Let's begin with an arginine. It sits on a helix of our target, a DUF3489 domain-containing protein from Sphingomonadales, and our starting antibody Fv meets it with a cluster of acidic side chains.

Here is the target: MTQDTPSKRRPRRMAREPQPEGAVAAPAKEPSHLDQLQDLLSRQGGATIADMVAATGWQQHSVRGAMAGALKKKRGLVITSDKIDGLRRYRASLPS

And here is the starting antibody: VH: EVKLEESGGGLVQPGGSMKLSCAASGFFEDLESMDWVRQSPEKGLEWVAEIDLNGGSGAIHYAESVKGRFTVSRDDSKSSVYLQMNSLRAEDTGIYYCSGDDPEYWGQGTLVTVSA VL: QVVLTQSPGIMSASPGEKVTITCSASSSRSSMYWFQQKPGTSPKLWIYSTSYLASGVPARFRGSGSGTSYSLTISRMEAEDAATYYCQQLGPYPQTFGGGTKLEIK

A model of the two together, with the target as the first chain:
């Protein structure tokens, strides 16, 4: 019988974790605004412009610019949309 | 700067035809939709037509007042959308705007006057 | 067709006054859009998705509402806010606009 021992460095927590001798792991990187947009666009149901503005604090034109540039052209996402009851929802996926 | 540019307006007699253009040079491939909206002192702002563009369905919708007389088309090689207007009536007089992306972008408008 | 009725048609406000413009829809909507237009210019998107300010719109503006009742509010009137304001619904088709509210400075 084998047990999975996936233990790597544990994330730092307030008072519960012993600190192993040796290197302290760097904190996990916070998602960038572009990562947040990609996550919203990749979820079931996608995202509206308002959703993306709320998540990033960016203005509408910056969200649209990120979709046209960084997400589509640099990250290679395929971005589609449809308009239902006056509200456009955007979705992203990586090409298969 | 992102800019929509209308052209093709002018004076035309009732029953005549006219074709308007909306150019989106440099960013047409990023437009998700484009609408034609007209404005007159008598009717205010009036939606005319919409075309779903890049990343969308390609659907075209018309206001009832123009259905059968107006046709929207696109020419990607010219980064443009067109409004072909046939059987024009005095009530079609107004400033015609193109607007893009629900509707963040607006052109400056082109005047269409239908008068005998 | 969804009819949008704006109220009032015309109003005046002194600098610093709170202004409220309403847009009543003939059937329930999920969102409303607002435009500002000054004479000789094209309309400008002012408020999108009911409550989000378009780029460059001063923070004294607020959009709110749901169902059949929507409003644009200016917390403190400024001279530059004098303009005509339109509400718009983007679907179902046909899209429709309100008749406009002309806001004048006293």

Every structure and every effect on binding I describe is a model's prediction, presumably a reasonable guess, but never a measurement. Residues are numbered sequentially along each chain, and those marked heavy-chain or light-chain are the antibody's.

That arginine is the target's R64, and it forms salt bridges with heavy-chain E32, D101 and E104. Other heavy-chain acids pair with K83 and R88 on the target's strands. The light chain covers a helical patch around the target's A50 and V53 and reaches its loop at D85 and G86. Each mutant is made from the best design so far, which I'll call the template.

We start in the framework, with light-chain Y48W. Benchmarked against the template, this mutant ranks higher for predicted binding. The tyrosine rests against the target's A50 and Q60, and tryptophan extends that coverage to I49 and V53. The larger ring presumably buries more of this greasy patch, enough to outweigh the loss of polar links to the target's K72 and H61. This becomes our template.

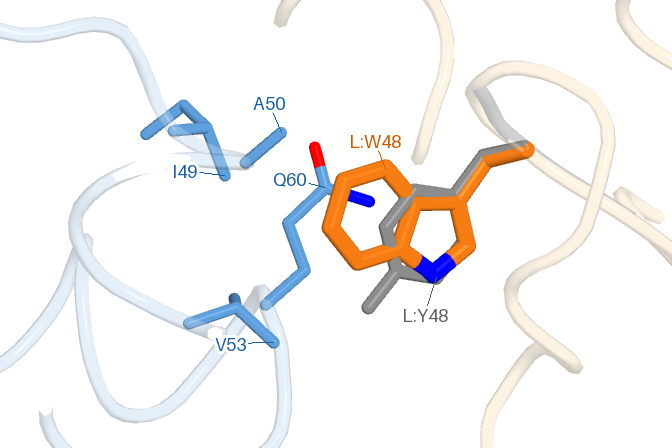
Light-chain Y48W, with the old side chain in gray, the new one in orange, and the target's I49, A50, V53 and Q60 in blue. The close-ups each come from a single predicted structure, whose polar contacts are dashed; the text counts only contacts that most of the models share.

Next comes heavy-chain G55P + light-chain L53V, in CDR-H2 and CDR-L2. If I had to sum up the prediction in a word, it'd be worse. The glycine's backbone hydrogen-bonds to that of the target's S81, whereas proline makes no lasting contact, although heavy-chain N54 picks up a bond to S81. Leucine and valine both merely graze the target's Q59. Proline's rigidity and missing amide hydrogen make it my suspect, but the pair doesn't isolate it.

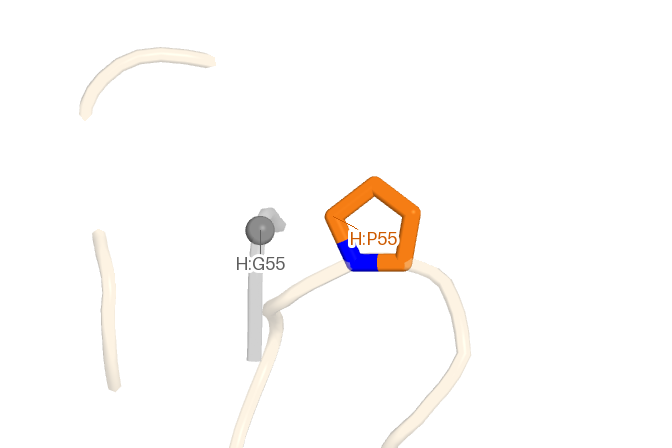
Heavy-chain G55P, with no target residue near enough to be drawn.

Now take heavy-chain D101N + light-chain P92S, in the two CDR3 loops. According to the prediction, this mutant binds worse than the template. The asparagine keeps the aspartate's packing and backbone hydrogen bond with the target's R64, while the serine loses the proline's faint touch on D85. The antibody shifts, and light-chain R29 and L90 let go of the target's D85 and G86. Loosening that loop may be the cost.

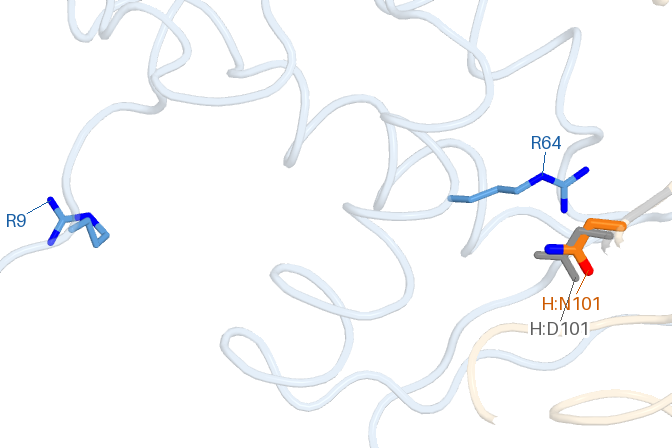
Heavy-chain D101N beside the target's R9 and R64.

When heavy-chain D102W + Y105W is applied in CDR-H3, predicted binding stays about the same. Heavy-chain 102 trades salt bridges with the target's K83 and R88 for packing against Q60, H61 and R64, and heavy-chain 105 loses a glancing contact with H61. As the antibody resettles, heavy-chain D101 leaves its packing on R64 and joins heavy-chain E32 in pairing with R88. Gains and losses seem to cancel, and we keep the template.

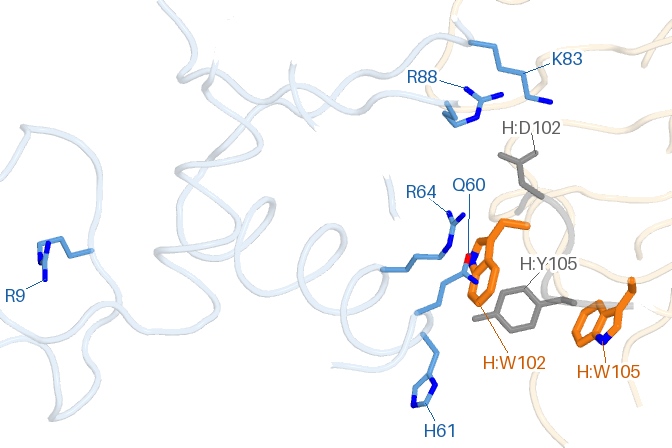
Heavy-chain D102W + Y105W, with target residues including Q60, H61, R64, K83 and R88.

Consider heavy-chain D30I + light-chain S31R, in the CDR1 loops. Set against the template, it ranks higher for computed binding. The aspartate lies against the target's A68, but isoleucine leans on R64, whose long stem offers nonpolar surface. Where the serine has no stable partner, arginine reaches the backbone of the target's D85 with a hydrogen bond and lies along L87. Either could be helping, and we carry both forward.

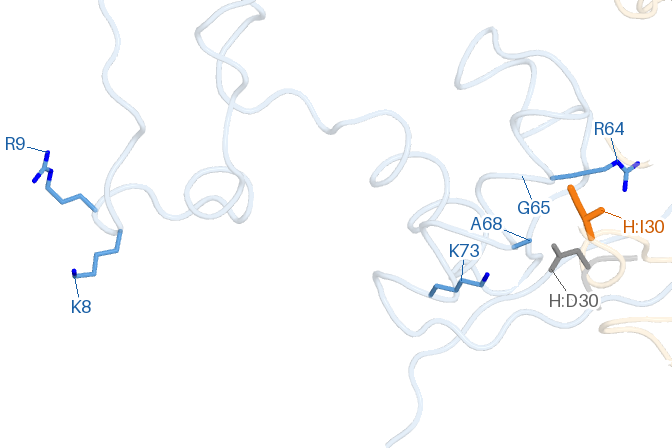
Heavy-chain D30I near the target's R64, G65, A68 and K73.

What about the reversion, light-chain W48Y? In two words, the prediction is far worse. Tyrosine still meets the target's A50 and Q60 but gives up I49 and V53. Contacts appear elsewhere, including a salt bridge from light-chain R31 to the target's D85, yet they apparently cannot replace that hydrophobic coverage.

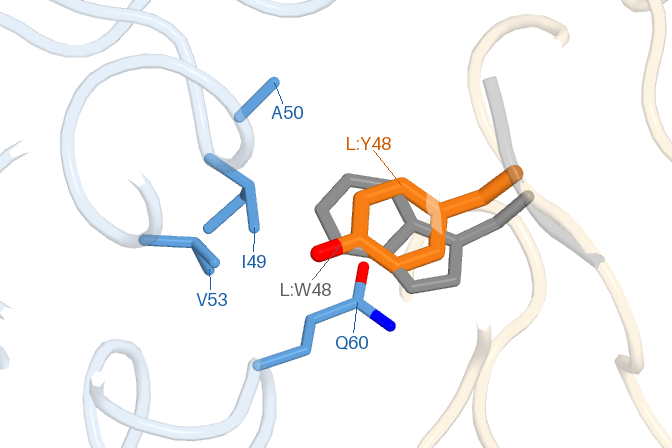
Light-chain W48Y against the target's I49, A50, V53 and Q60.

Then we have heavy-chain D102W + light-chain Y33L. The model has it binding worse than the template. The aspartate, here only brushing the target's K83, becomes a tryptophan against H61 and R64, while the CDR-L1 leucine drops the tyrosine's slight contact with G86. The antibody moves, heavy-chain D101 switches its salt bridge from R64 to R88, and light-chain Y52 comes off A50. That rearrangement may be responsible, though we can't assign it to either mutation.

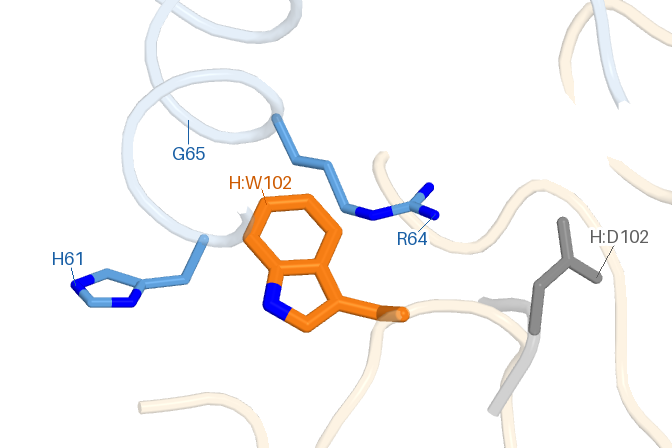
Heavy-chain D102W beside the target's H61, R64 and G65.

With heavy-chain G56N + D101N applied, binding is expected to strengthen. In CDR-H2, the glycine only skims the target's S81 and R88. Asparagine there nestles against D82, hydrogen-bonds to it through both backbone and side chain, and also bonds to the backbone of K83. Heavy-chain 101 still rests on R64 but loses its salt bridge and hydrogen bond, and heavy-chain E29 and G55 lose their links to K73 and S81. The new hold on the strand plausibly outweighs all that, although neither mutation is tested alone. Both enter the template.

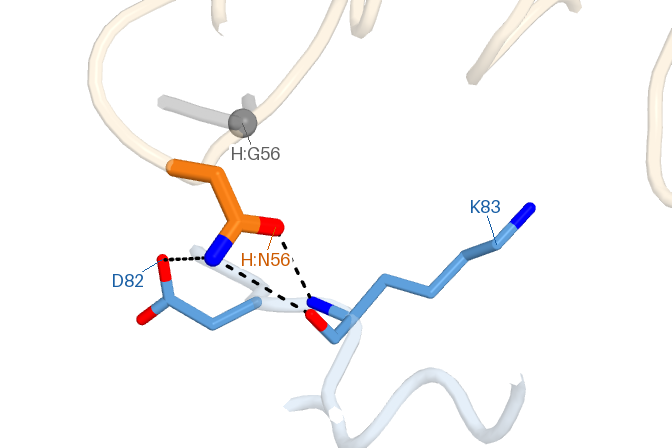
Heavy-chain G56N with the target's D82 and K83.

Back in CDR-H1, we try heavy-chain E32D. Benchmarked against the template, it ranks about equally for predicted binding. The shorter acid keeps its salt bridge to the target's R64, its hydrogen bond to Y90, and its packing against R88 and Y90. It gives up packing on R64 and the salt bridge to R88. What remains seems sufficient, but the template keeps glutamate.

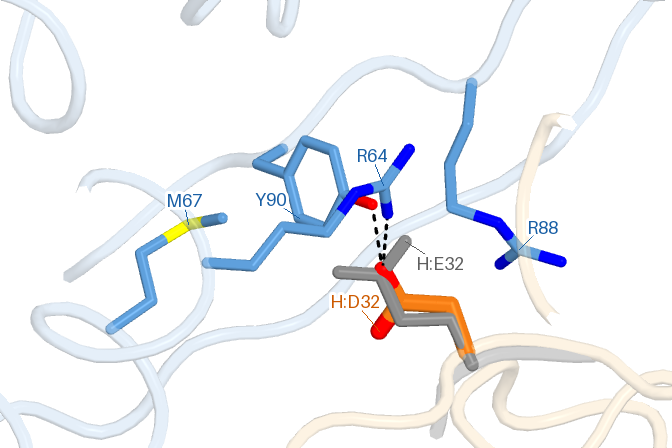
Heavy-chain E32D among the target's R64, M67, R88 and Y90.

Now for heavy-chain G55K + E104R. If I had to sum up the computed result, it'd be much worse. The CDR-H3 glutamate sits against the target's Q60 and H61, bonds to the H61 backbone and pairs with R64. Arginine keeps none of this, and the lysine loses even the glycine's fleeting contacts with the strands. Both add positive charge near the target's own arginines, so repulsion is a reasonable reading.

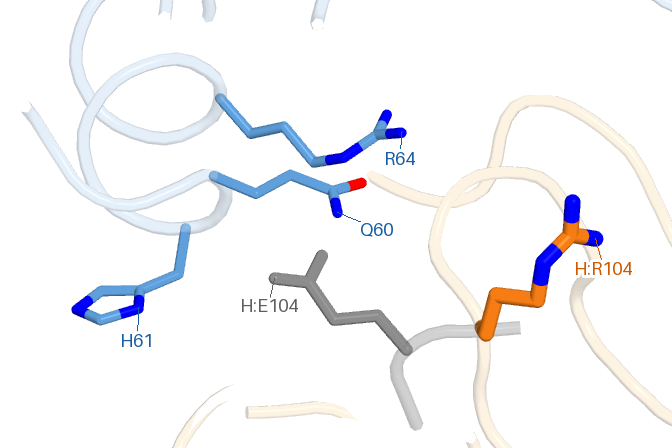
Heavy-chain E104R with the target's Q60, H61 and R64.

Over in CDR-L3 is light-chain G91Y. According to the prediction, it binds less well than the template. Tyrosine presses on the target's D85 and G86, which glycine hardly reaches. However, the salt bridges from light-chain R29 to D85 and from heavy-chain E32 to R88 disappear, so the added packing may displace something more valuable.

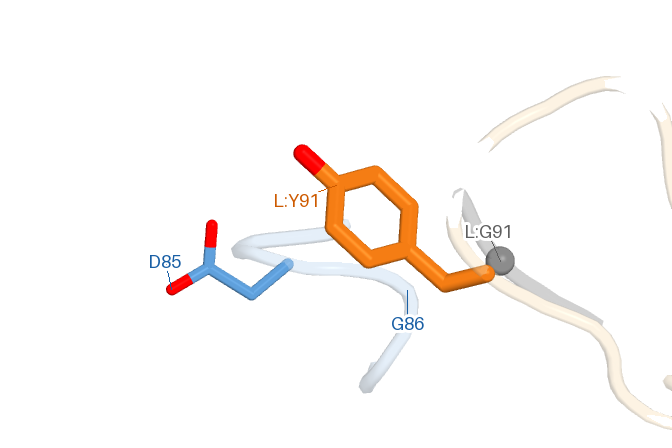
Light-chain G91Y at the target's D85 and G86.

When light-chain W48V is applied, modelled binding weakens sharply. Tryptophan spans the target's I49, A50, V53 and Q60, while valine just grazes Q60, and light-chain Y52 loses V53 too. Taken with the tyrosine results, this suggests that the position needs breadth as well as hydrophobicity.

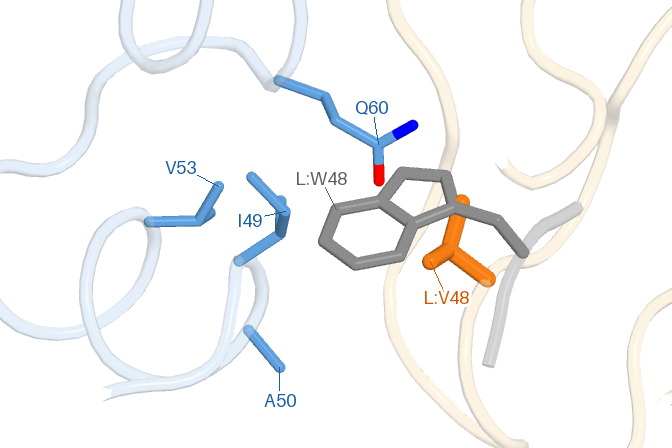
Light-chain W48V facing the target's I49, A50, V53 and Q60.

Let's turn to heavy-chain E29D + light-chain R31S. Compared with the template, it ranks lower for predicted binding. Either acid in CDR-H1 is marginal, brushing the target's A68 and, with aspartate, K73. The serine forfeits the arginine's bond to the D85 backbone and its packing on L87, which looks the likelier cause.

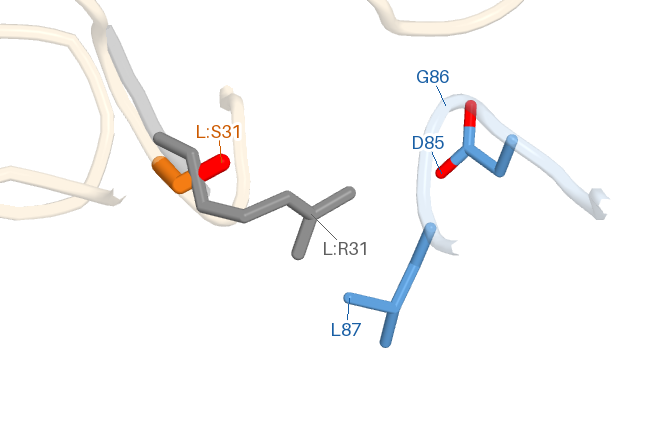
Light-chain R31S near the target's D85, G86 and L87.

How about heavy-chain N54Q, in CDR-H2? My word for that prediction is neutral. Both amides only skirt the target's S81 and R88, so the extra length seems to find nothing to hold. The template stands.

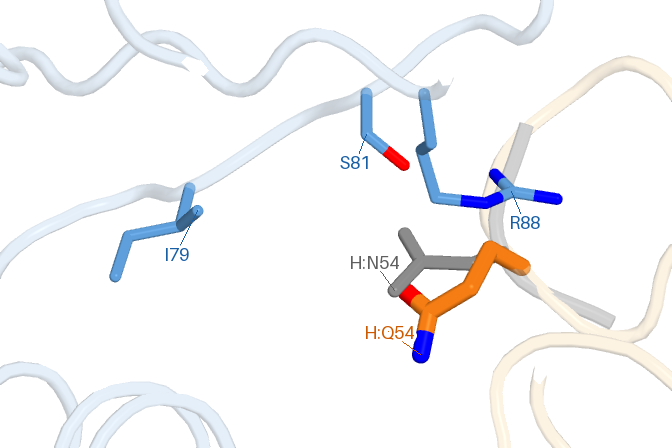
Heavy-chain N54Q with the target's I79, S81 and R88.

Take light-chain A54I + L90F, in CDR-L2 and CDR-L3. By the model's account, it binds far worse than the template. Isoleucine adds a faint touch on the target's Q60 to the alanine's on Q59, and phenylalanine settles on G86, which leucine scarcely meets. Those contacts don't explain the drop. Elsewhere, though, heavy-chain E32 stops packing on R64, heavy-chain E104 loses its bond to H61, and light-chain R29 parts from D85, so the bulk may disturb the wider fit.

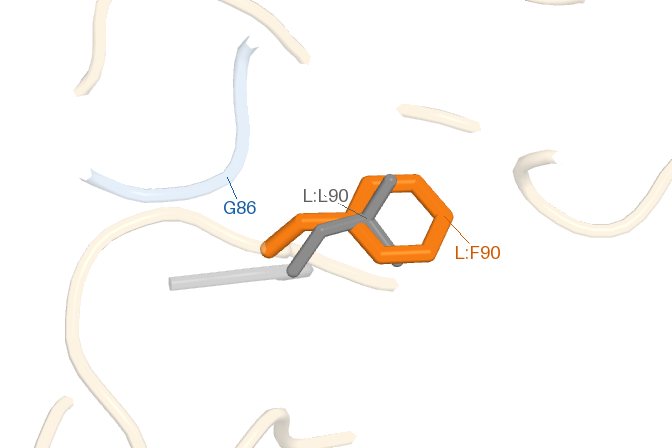
Light-chain L90F beside the target's G86.

That leaves our best design, heavy-chain D30I + G56N + D101N with light-chain S31R + Y48W, which is predicted to bind far better than the start.

Here is its sequence: VH: EVKLEESGGGLVQPGGSMKLSCAASGFFEILESMDWVRQSPEKGLEWVAEIDLNGNSGAIHYAESVKGRFTVSRDDSKSSVYLQMNSLRAEDTGIYYCSGNDPEYWGQGTLVTVSA VL: QVVLTQSPGIMSASPGEKVTITCSASSSRSRMYWFQQKPGTSPKLWIWSTSYLASGVPARFRGSGSGTSYSLTISRMEAEDAATYYCQQLGPYPQTFGGGTKLEIK

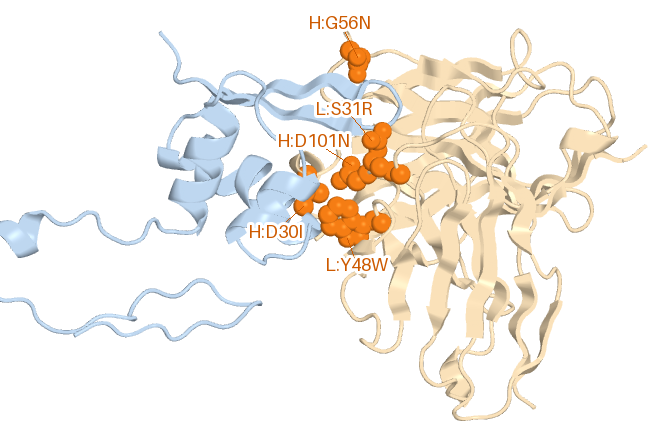
The final complex, with the target pale blue, the antibody pale orange, and the side chains changed from the start as orange spheres.

So what does this target want? Most clearly, the predictions favor tryptophan at light-chain 48, covering the target's I49, A50, V53 and Q60, with light-chain Y52 alongside. They favor acids at heavy-chain 32 and 104 around the target's R64, with either length serving at 32, while acids at heavy-chain 50, 52 and 102 complete the pairing with K83, R88 and R64.

On evidence from paired mutations, they also favor a nonpolar side chain at heavy-chain 30 against R64, a hydrogen-bonding amide at heavy-chain 56 along D82 and K83, and arginine at light-chain 31 reaching D85 and L87. The charge at heavy-chain 101 appears dispensable, at least alongside heavy-chain N56.

The predictions argue against shrinking light-chain 48 and, less directly, against proline at heavy-chain 55 or positive charge at heavy-chain 55 and 104. And be wary of aromatic bulk at light-chain 90 or 91, where closer packing on the target's loop comes with lost salt bridges and weaker predicted binding.